The target is a bacterial protein containing an N-terminal domain like that of the restriction system protein Mrr, and the sequence used here may be just one domain of it.

Target sequence: METKKINEEIQNYVLKIINDQFMYSEEIVDKCLEFFGDRISTPNPKLTIKNQIKILSDEKLVAYYHGYKITAKGKAQI

The binder is a 126-residue nanobody, which starts as: QVQLVESGGALVQPGGSLRLSCAASGFSFRNAIVRWYRQAPGKEREWVAAIRTSLDIITYEDSVKGRFTISRDDARNTVYLQMNSLKPEDTAVYYCAAKRASILRNGKYAKEPYHWGQGTQVTVSS

This is the structural model for those sequences.
């Protein structure tokens, strides 16, 4: 239950931090760990965050070209 | 030296309101991550709310959404937690914790630890 909510929060945070700039996955992961920290209680918090980035990319809310950028579809969700 | 000082905790009746303050010295809240935690007697500390100040990204724990609001005053280097519609289950010591966001932007390792205040007691009882 809390894992699903934290994952949705991670996705929303990622969209917001890249709203005005592209960002490499390592920086996205670091900013998520910084912001959520102890709320990501999975055994591998970095992998949890990377999985959320992949979900966003699969759903076409972000796109990769020398870093991740938000798409128009992604902007509509924030 | 970085210091965070919480204030504003009090005894209030259910349904009442309080505004907590977290004032910082030794670093600026202009580009920071600030979190509110609370710890009730006999329970583990739990996260309540967070703000990334430079982007105004704010999140709340579900049980406080719609009742609690983070705001800030950059001139006073202070972050606030406005608590409305208080319930007995909100009784706890409330802590703020904060760090500079800029260190994470430049480093692969988020090495700066969060700084913590001493806490302020909120008691909601009739």
């Amino acid at each position: 239950m809390e894992t699903k909510k934290i994952n949705e929060e991670i996705q929303n945070y990622v969209l917001k931090i890249i709203n005005d700039q592209f960002m490499y996955s390592e920086e996205i992961v670091d900013k998520c760990l910084e912001f959520f920290g102890d709320r990501i209680s999975t055994p591998n918090p970095k992998l949890t965050i990377k999985n959320q980035i992949k979900i966003l990319s699969d759903e076409k809310l972000v796109a990769y070209y020398h870093g991740y950028k938000i798409t128009a579809k992604g902007k509509a969700q924030i | 030296q970085v210091q965070l000082v919480e204030s504003g905790g009090a005894l209030v009746q259910p349904g009442g309101s309080l505004r907590l303050s977290c004032a910082a010295s030794g670093f600026s809240f202009r580009n920071a991550i600030v979190r509110w935690y609370r710890q009730a007697p006999g329970k583990e500390r739990e996260w309540v709310a967070a703000i990334r100040t430079s982007l105004d990204i704010i999140t709340y724990e579900d049980s406080v959404k719609g009742r609690f609001t983070i705001s800030r005053d950059d001139a006073r280097n202070t972050v606030y937690l406005q608590m409305n519609s208080l319930k007995p289950e909100d009784t706890a010591v409330y802590y703020c914790a904060a760090k500079r966001a800029s260190i994470l932007r430049n480093g692969k390792y988020a090495k700066e630890p969060y700084h913590w205040g001493q806490g302020t007691q909120v008691t909601v009882s009739s």

The site spans helices and adjoining loops on the target. It offers nonpolar surface at Tyr13, Ile17 and Phe35, alongside a charged stretch formed by Glu27, Asp30, Lys31 and Glu34. Numbering runs sequentially along each chain, with no antibody scheme.

All structures here are predicted, and the binding outcomes are computed from them rather than measured. Each step changes the parent sequence, meaning the best nanobody so far.

Problem: In the binder's CDR3, Ala101 grazes target Glu34, and Arg105 brushes Gln21, Glu27 and Lys31. What does A101V/R105S do?

Solution: The variant ranks worse and is set aside. It has no reliably predicted pose, and the effects of the two changes cannot be separated.

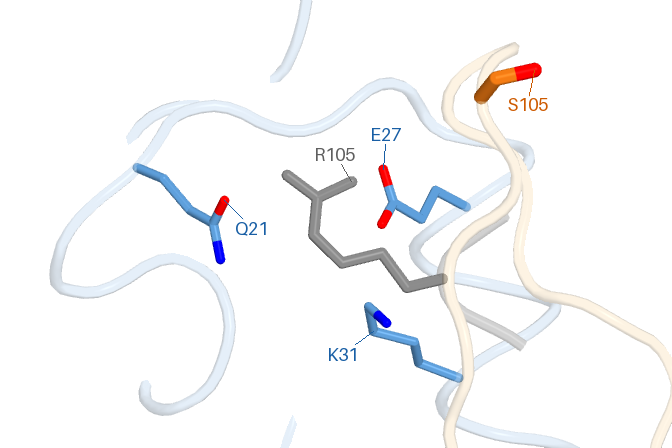
R105S, overlaid on the parent's pose, with the old side chain gray, the new one orange, and target Gln21, Glu27 and Lys31 blue. These views use one predicted model apiece and draw its polar contacts as dashes; some don't hold up in repeat predictions, and the text doesn't count them.

Problem: Ala50 in CDR2 rests against target Phe35. How does the longer side chain of A50M fare?

Solution: Predicted affinity falls, so alanine stays. The binding geometry is uncertain, but there may be room for little more than a methyl group beside this ring.

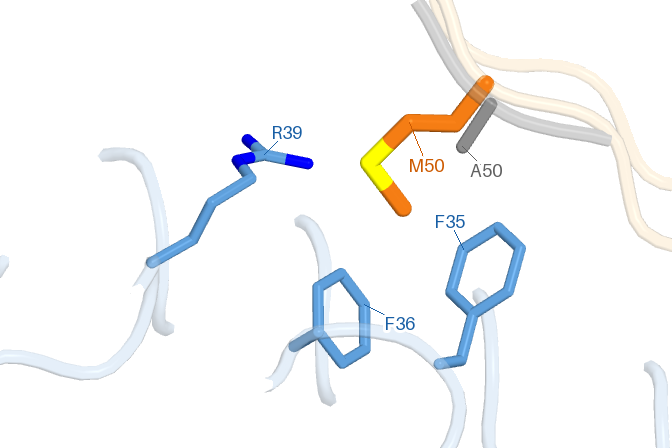
A50M with target Phe35, Phe36 and Arg39.

Problem: Ile57 in CDR2 lies against target Tyr13 and Lys16. What happens when I57V trims one carbon?

Solution: Predicted binding is reduced, and isoleucine is kept. No dependable pose emerges, though valine may be too short to cover the same surface.

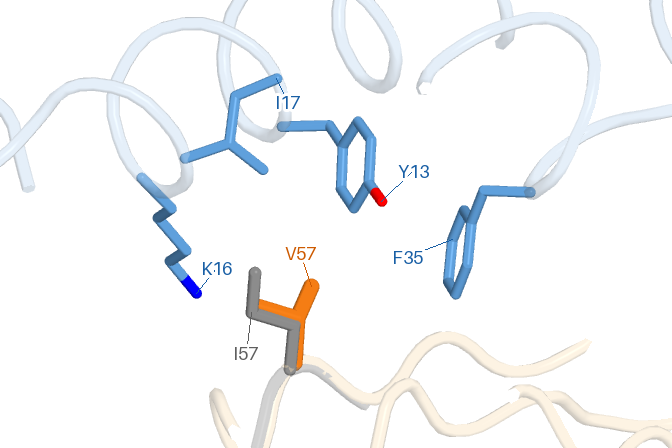
I57V beside target Tyr13, Lys16, Ile17 and Phe35.

Problem: Asp56 in CDR2 has no consistent contact with the target. Does D56S matter?

Solution: The change is predicted to destabilize the complex and is dropped. The variant cannot be placed with confidence, and direct contacts do not explain the loss.

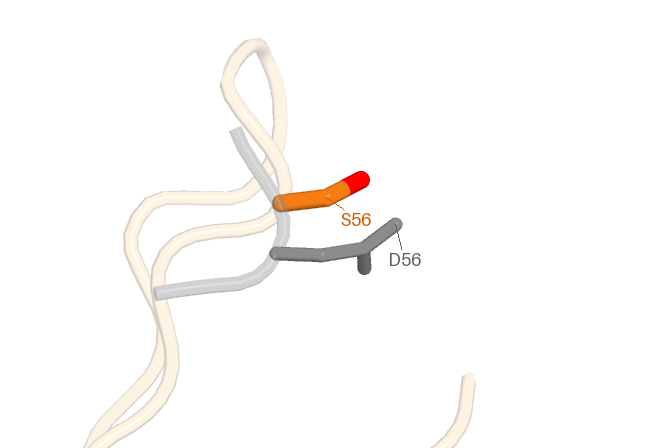
D56S, with no target residue near enough to draw.

Problem: Leu55 in CDR2 touches target Ile17, while Leu104 in CDR3 meets target Lys31. What follows when L55T/L104N makes both polar?

Solution: This pair ranks worse, leaving the parent sequence in place. Lost nonpolar contact at either position could be responsible, but there is no trustworthy pose to check.

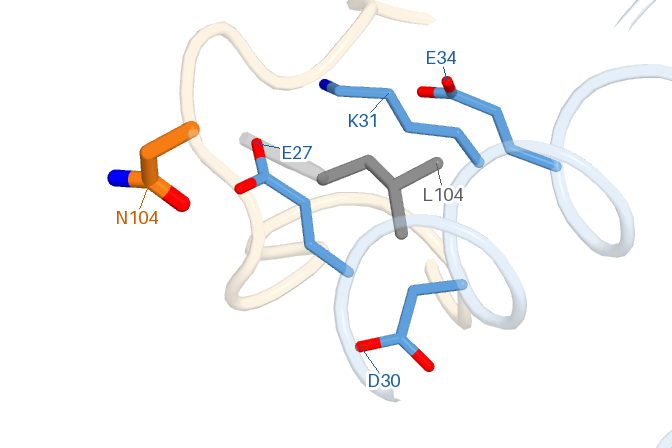
L104N, overlaid on the parent's pose, with target Glu27, Asp30, Lys31 and Glu34.

Problem: Arg52 in CDR2 leans on target Tyr13 and Phe35, near the like charge of Lys31, and binder Ala101 skims target Glu34. How do the aromatic rings of R52Y/A101W perform?

Solution: Predicted affinity falls, and neither is kept. The pose is unresolved, though either ring might crowd the interface.

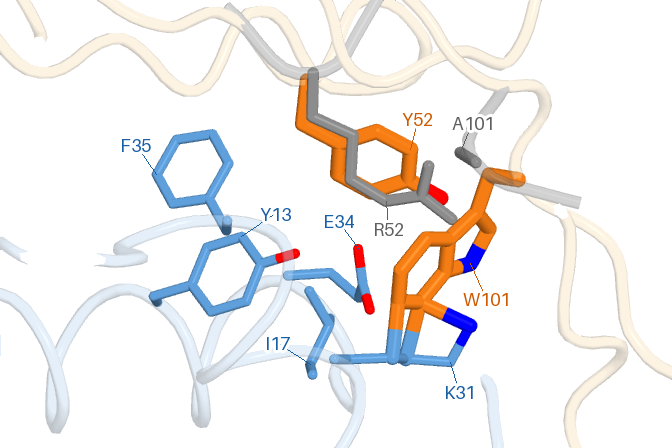
R52Y/A101W among target Tyr13, Ile17, Lys31, Glu34 and Phe35.

Problem: Arg35 in CDR1 hydrogen-bonds to the backbone of target Glu34 and Phe35. What is the effect of R35H?

Solution: Predicted binding is reduced, so arginine remains. No clear pose is available, but histidine probably lacks the reach to donate the same bonds.

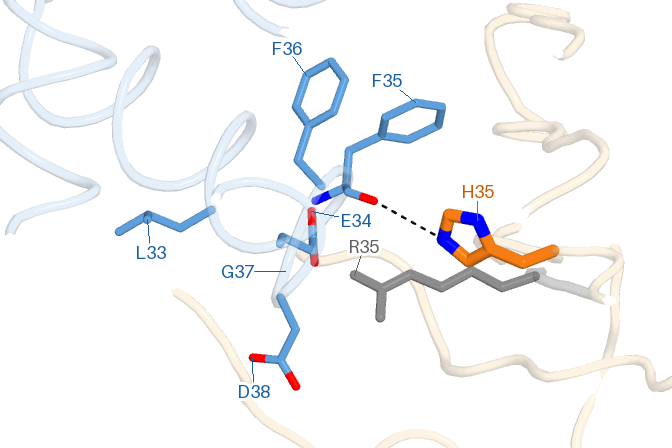
R35H with target Leu33, Glu34, Phe35, Phe36, Gly37 and Asp38.

Problem: Binder Arg52 contacts target Tyr13 and Phe35 while sitting close to Lys31. What does R52F do by itself?

Solution: It ranks worse and is discarded. The placement is uncertain, but the result suggests that simply trading this charge for a hydrophobic ring does not suit the site.

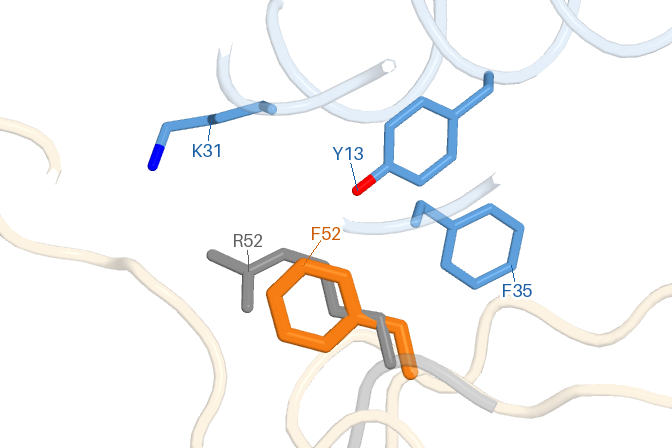
R52F near target Tyr13, Lys31 and Phe35.

Problem: Tyr114 in CDR3 hydrogen-bonds to the backbone of target Glu34. What happens when Y114F removes its hydroxyl?

Solution: Predicted affinity rises, and Y114F enters the parent sequence. Phe114 only brushes Glu34, so the contacts do not explain the gain. One possibility is that the hydrogen bond did not repay the cost of stripping water from the hydroxyl.

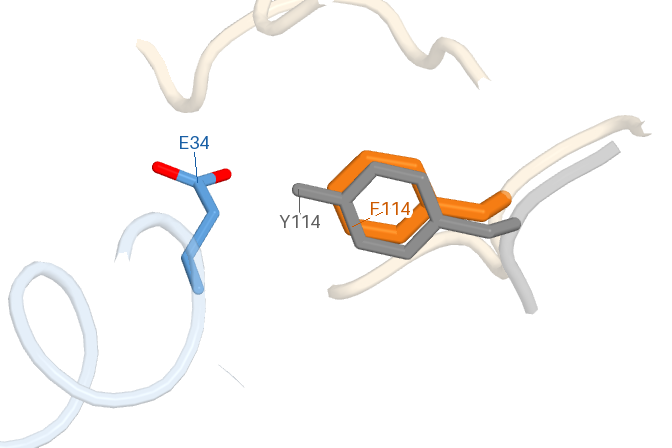
Y114F beside target Glu34.

Problem: Ile33 in CDR1 sits against target Glu34 and Phe35. How does the shorter I33V compare?

Solution: Predicted binding is essentially unchanged, and the parent sequence retains isoleucine. Valine touches the same residues, suggesting that the extra carbon adds little here.

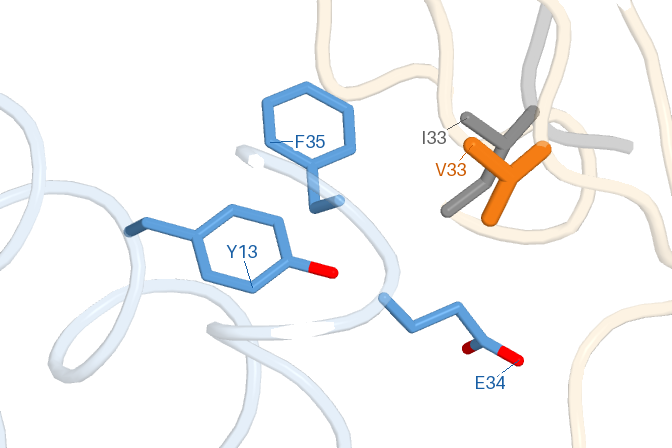
I33V with target Tyr13, Glu34 and Phe35.

Problem: In the current parent sequence, Arg52 touches target Tyr13 and Phe35 and forms a salt bridge with Glu34. Gly107 in CDR3 has no regular partner. What comes of R52H/G107T?

Solution: The pair is predicted to stabilize the complex, and both changes carry forward. His52 keeps the aromatic contacts, while Thr107 settles against target Glu27 and Asp30. Elsewhere, the binder gains hydrogen bonds from the Tyr60 backbone to target Lys5 and from Ser102 to target Lys31. A compact ring and a broader CDR3 surface may both help, but this step cannot divide the credit.

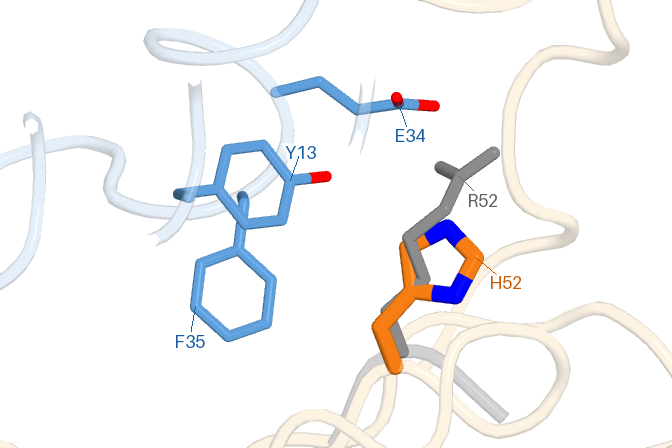
R52H with target Tyr13, Glu34 and Phe35.

Problem: Binder Arg105 makes only glancing contact with target Gln21, Phe22 and Glu27. What does the nonpolar R105I do?

Solution: Predicted affinity falls, so Arg105 stays. Isoleucine grazes only Gln21. A long, positive side chain probably suits the approach to acidic Glu27 better.

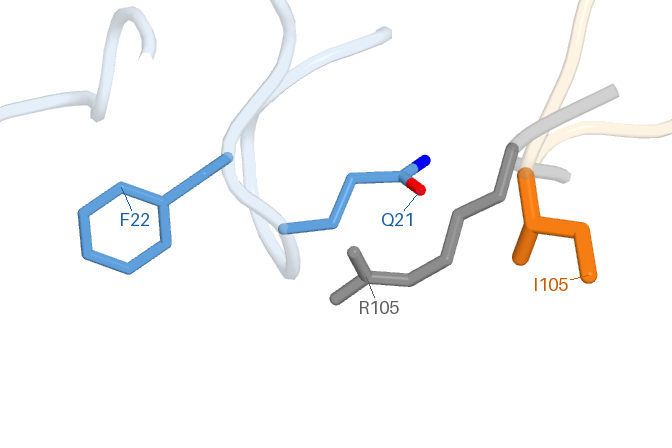
R105I near target Gln21 and Phe22.

Problem: Binder Arg35 bonds to the target backbone at Glu34 and Phe35, and binder Phe114 lightly touches Glu34. How does R35S/F114Y rank?

Solution: It ranks far worse and is rejected, with no convincing pose. Serine is probably too short for arginine's bonds, and the return to tyrosine undoes an earlier gain, so both may contribute.

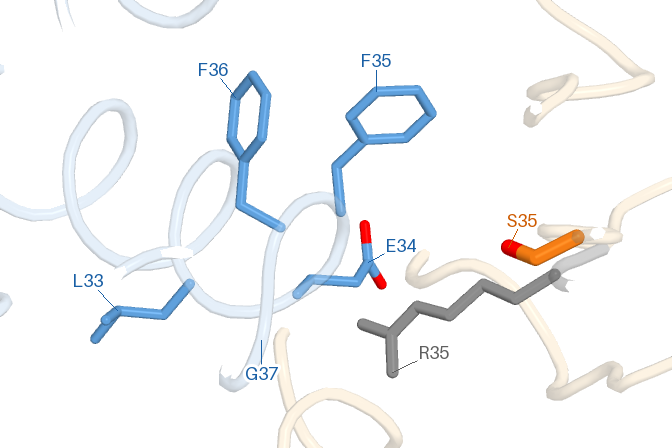
R35S with target Leu33, Glu34, Phe35, Phe36 and Gly37.

Problem: Leu104 in CDR3 now rests on target Gln21. What happens when L104G removes the side chain?

Solution: Predicted binding is improved, making this the new parent sequence. The Gly104 backbone hydrogen-bonds to target Lys31. Binder Ile57 also reaches target Phe35, and binder Arg105 lies against target Tyr24 and Glu27. Glycine's small size and flexibility may let the loop sit closer.

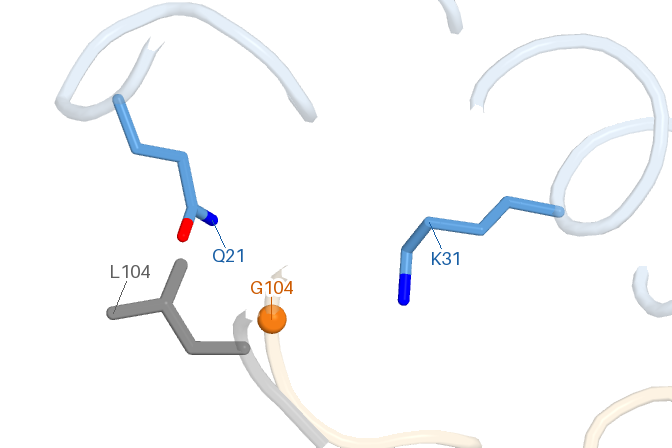
L104G with target Gln21 and Lys31.

Problem: Lys111 in CDR3 just reaches target Asp30. Does K111R make a difference?

Solution: The variant ranks about the same, so lysine is retained. Arg111 forms a salt bridge with Asp30 but also approaches target Lys46, and the attraction and repulsion may cancel.

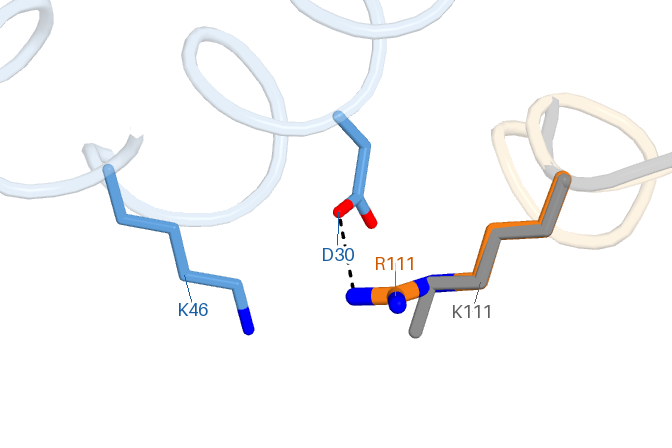
K111R with target Asp30 and Lys46.

Problem: In CDR3, Lys99 lies along target Glu34 and forms a salt bridge with it. Binder Ser102 hydrogen-bonds to target Lys31 and Glu34 through both backbone and side chain. What does K99R/S102Y do?

Solution: Predicted affinity falls sharply, and the pair is dropped. Arg99 keeps the salt bridge but loses the packing. Tyr102 presses on target Asp30, Lys31 and Glu34, retaining the backbone bonds but not serine's side-chain bonds. Binder Leu55 gains contact with target Ile17, yet binder Ile57, Thr59 and Tyr60 lose their links to target Phe35, Glu9 and Lys5, respectively. Added bulk from either change may shift the whole nanobody.

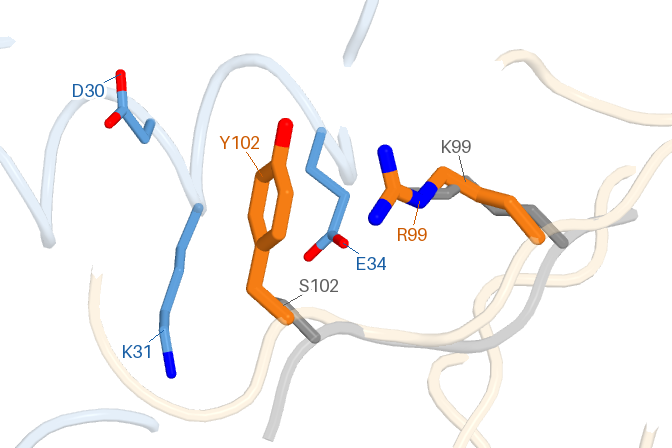
K99R/S102Y beside target Asp30, Lys31 and Glu34.

Problem: Binder Arg35 still hydrogen-bonds to the backbone of target Glu34 and Phe35. How does the hydrophobic R35L fare?

Solution: The change is predicted to destabilize the complex greatly and is not kept. Leu35 makes no lasting target contact, although binder Tyr37 gains a hydrogen bond to target Asp38. Leucine's side chain cannot donate hydrogen bonds, which likely explains the loss.

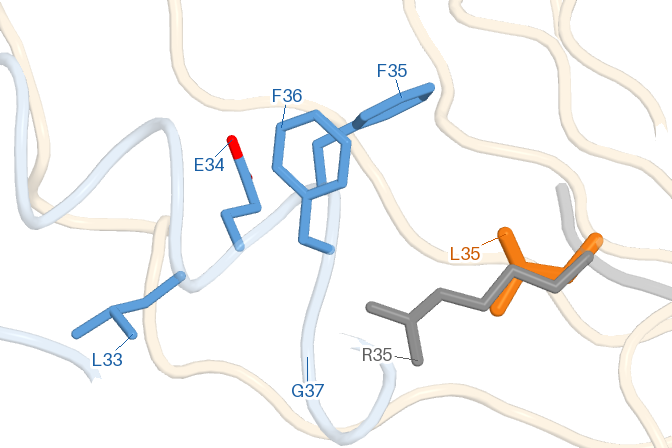
R35L near target Leu33, Glu34, Phe35, Phe36 and Gly37.

Problem: Binder His52 nestles against target Tyr13 and Phe35. What happens when H52R restores arginine with Thr107 still present?

Solution: Predicted binding is reduced, so histidine stays. Arg52 touches both rings but brings its charge near target Lys31, and binder Ile57 loses contact with Phe35. This isolates a benefit of histidine, perhaps because it is compact and mostly neutral, yet more polar than phenylalanine.

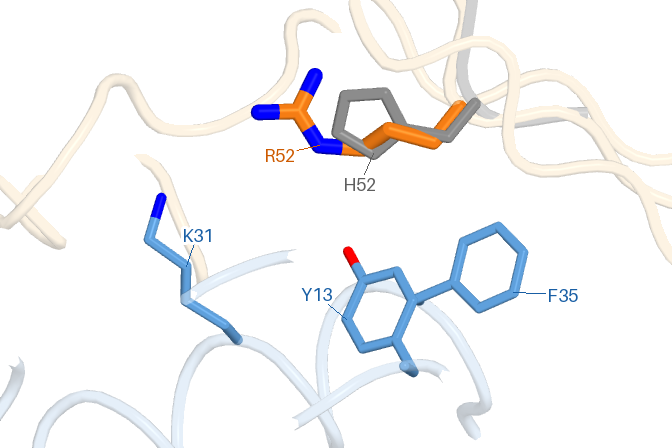
H52R with target Tyr13, Lys31 and Phe35.

Problem: In CDR3, the Gly104 backbone bonds to target Lys31, and Ala110 sits against target Asp30 and Glu34. What is the result of G104L/A110G?

Solution: The variant ranks far worse, and the parent sequence stands. Leu104 returns to target Gln21, while Gly110 scarcely reaches Glu34. Binder Arg105 gains a backbone bond to target Glu27, but binder His52, Ile57 and Tyr60 lose their links to target Tyr13, Phe35 and Lys5, respectively. Leucine was already disfavored relative to glycine, and losing alanine's methyl may add to the cost.

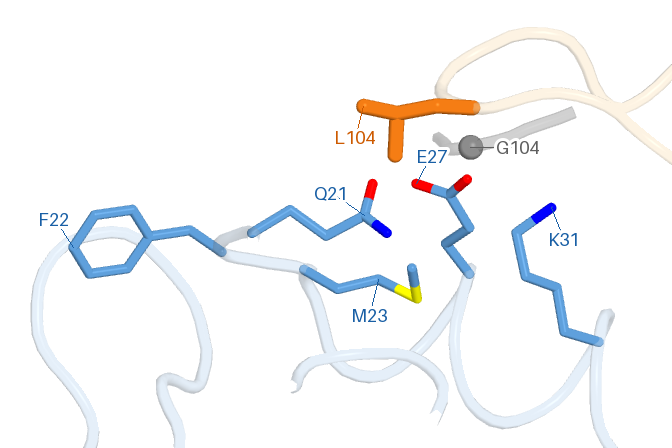
G104L with target Gln21, Phe22, Met23, Glu27 and Lys31.

The best design overall carries R52H/L104G/G107T/Y114F. It ranks far better than the start and has a confidently predicted interface.

Final sequence: QVQLVESGGALVQPGGSLRLSCAASGFSFRNAIVRWYRQAPGKEREWVAAIHTSLDIITYEDSVKGRFTISRDDARNTVYLQMNSLKPEDTAVYYCAAKRASIGRNTKYAKEPFHWGQGTQVTVSS

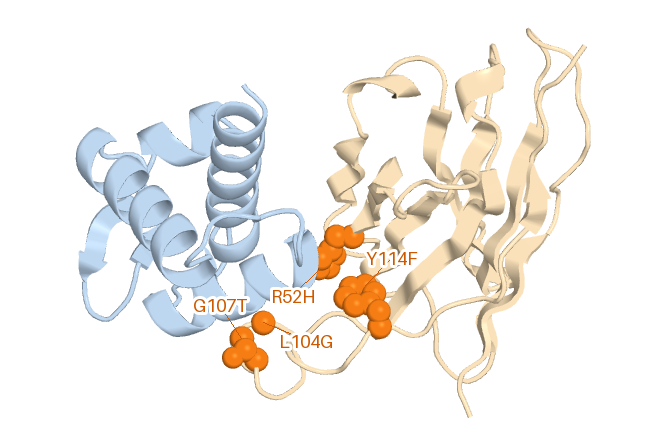
The final complex, with the target pale blue, the binder pale orange and the side chains that differ from the start as orange spheres.

The predictions favor a binder that surrounds target Phe35 and Tyr13 with well-fitted side chains: a small Ala50, a compact His52, isoleucine at 57, and either isoleucine or valine at 33. They also favor a long hydrogen-bond donor at binder position 35, where arginine reaches the target backbone and every variant replacing it ranks worse. Framework contacts extend the interface, with Trp47 on target Arg39 and Tyr60 and Asp62 on target Lys5, though these positions are untested.

Along the target's charged helix, the preferred CDR3 pairs Lys99 with Glu34 and Arg105 with Glu27, while the small Ser102, Gly104, Thr107 and Ala110 supply hydrogen bonds and close packing. Phenylalanine is favored over tyrosine at binder position 114. The predictions argue against shortening the binder's Arg35 or Ile57, enlarging Ala50, replacing Asp56 with serine or Arg105 with isoleucine, and placing arginine or phenylalanine at 52. Added bulk at 99 and 102, tested only as a pair, is also disfavored.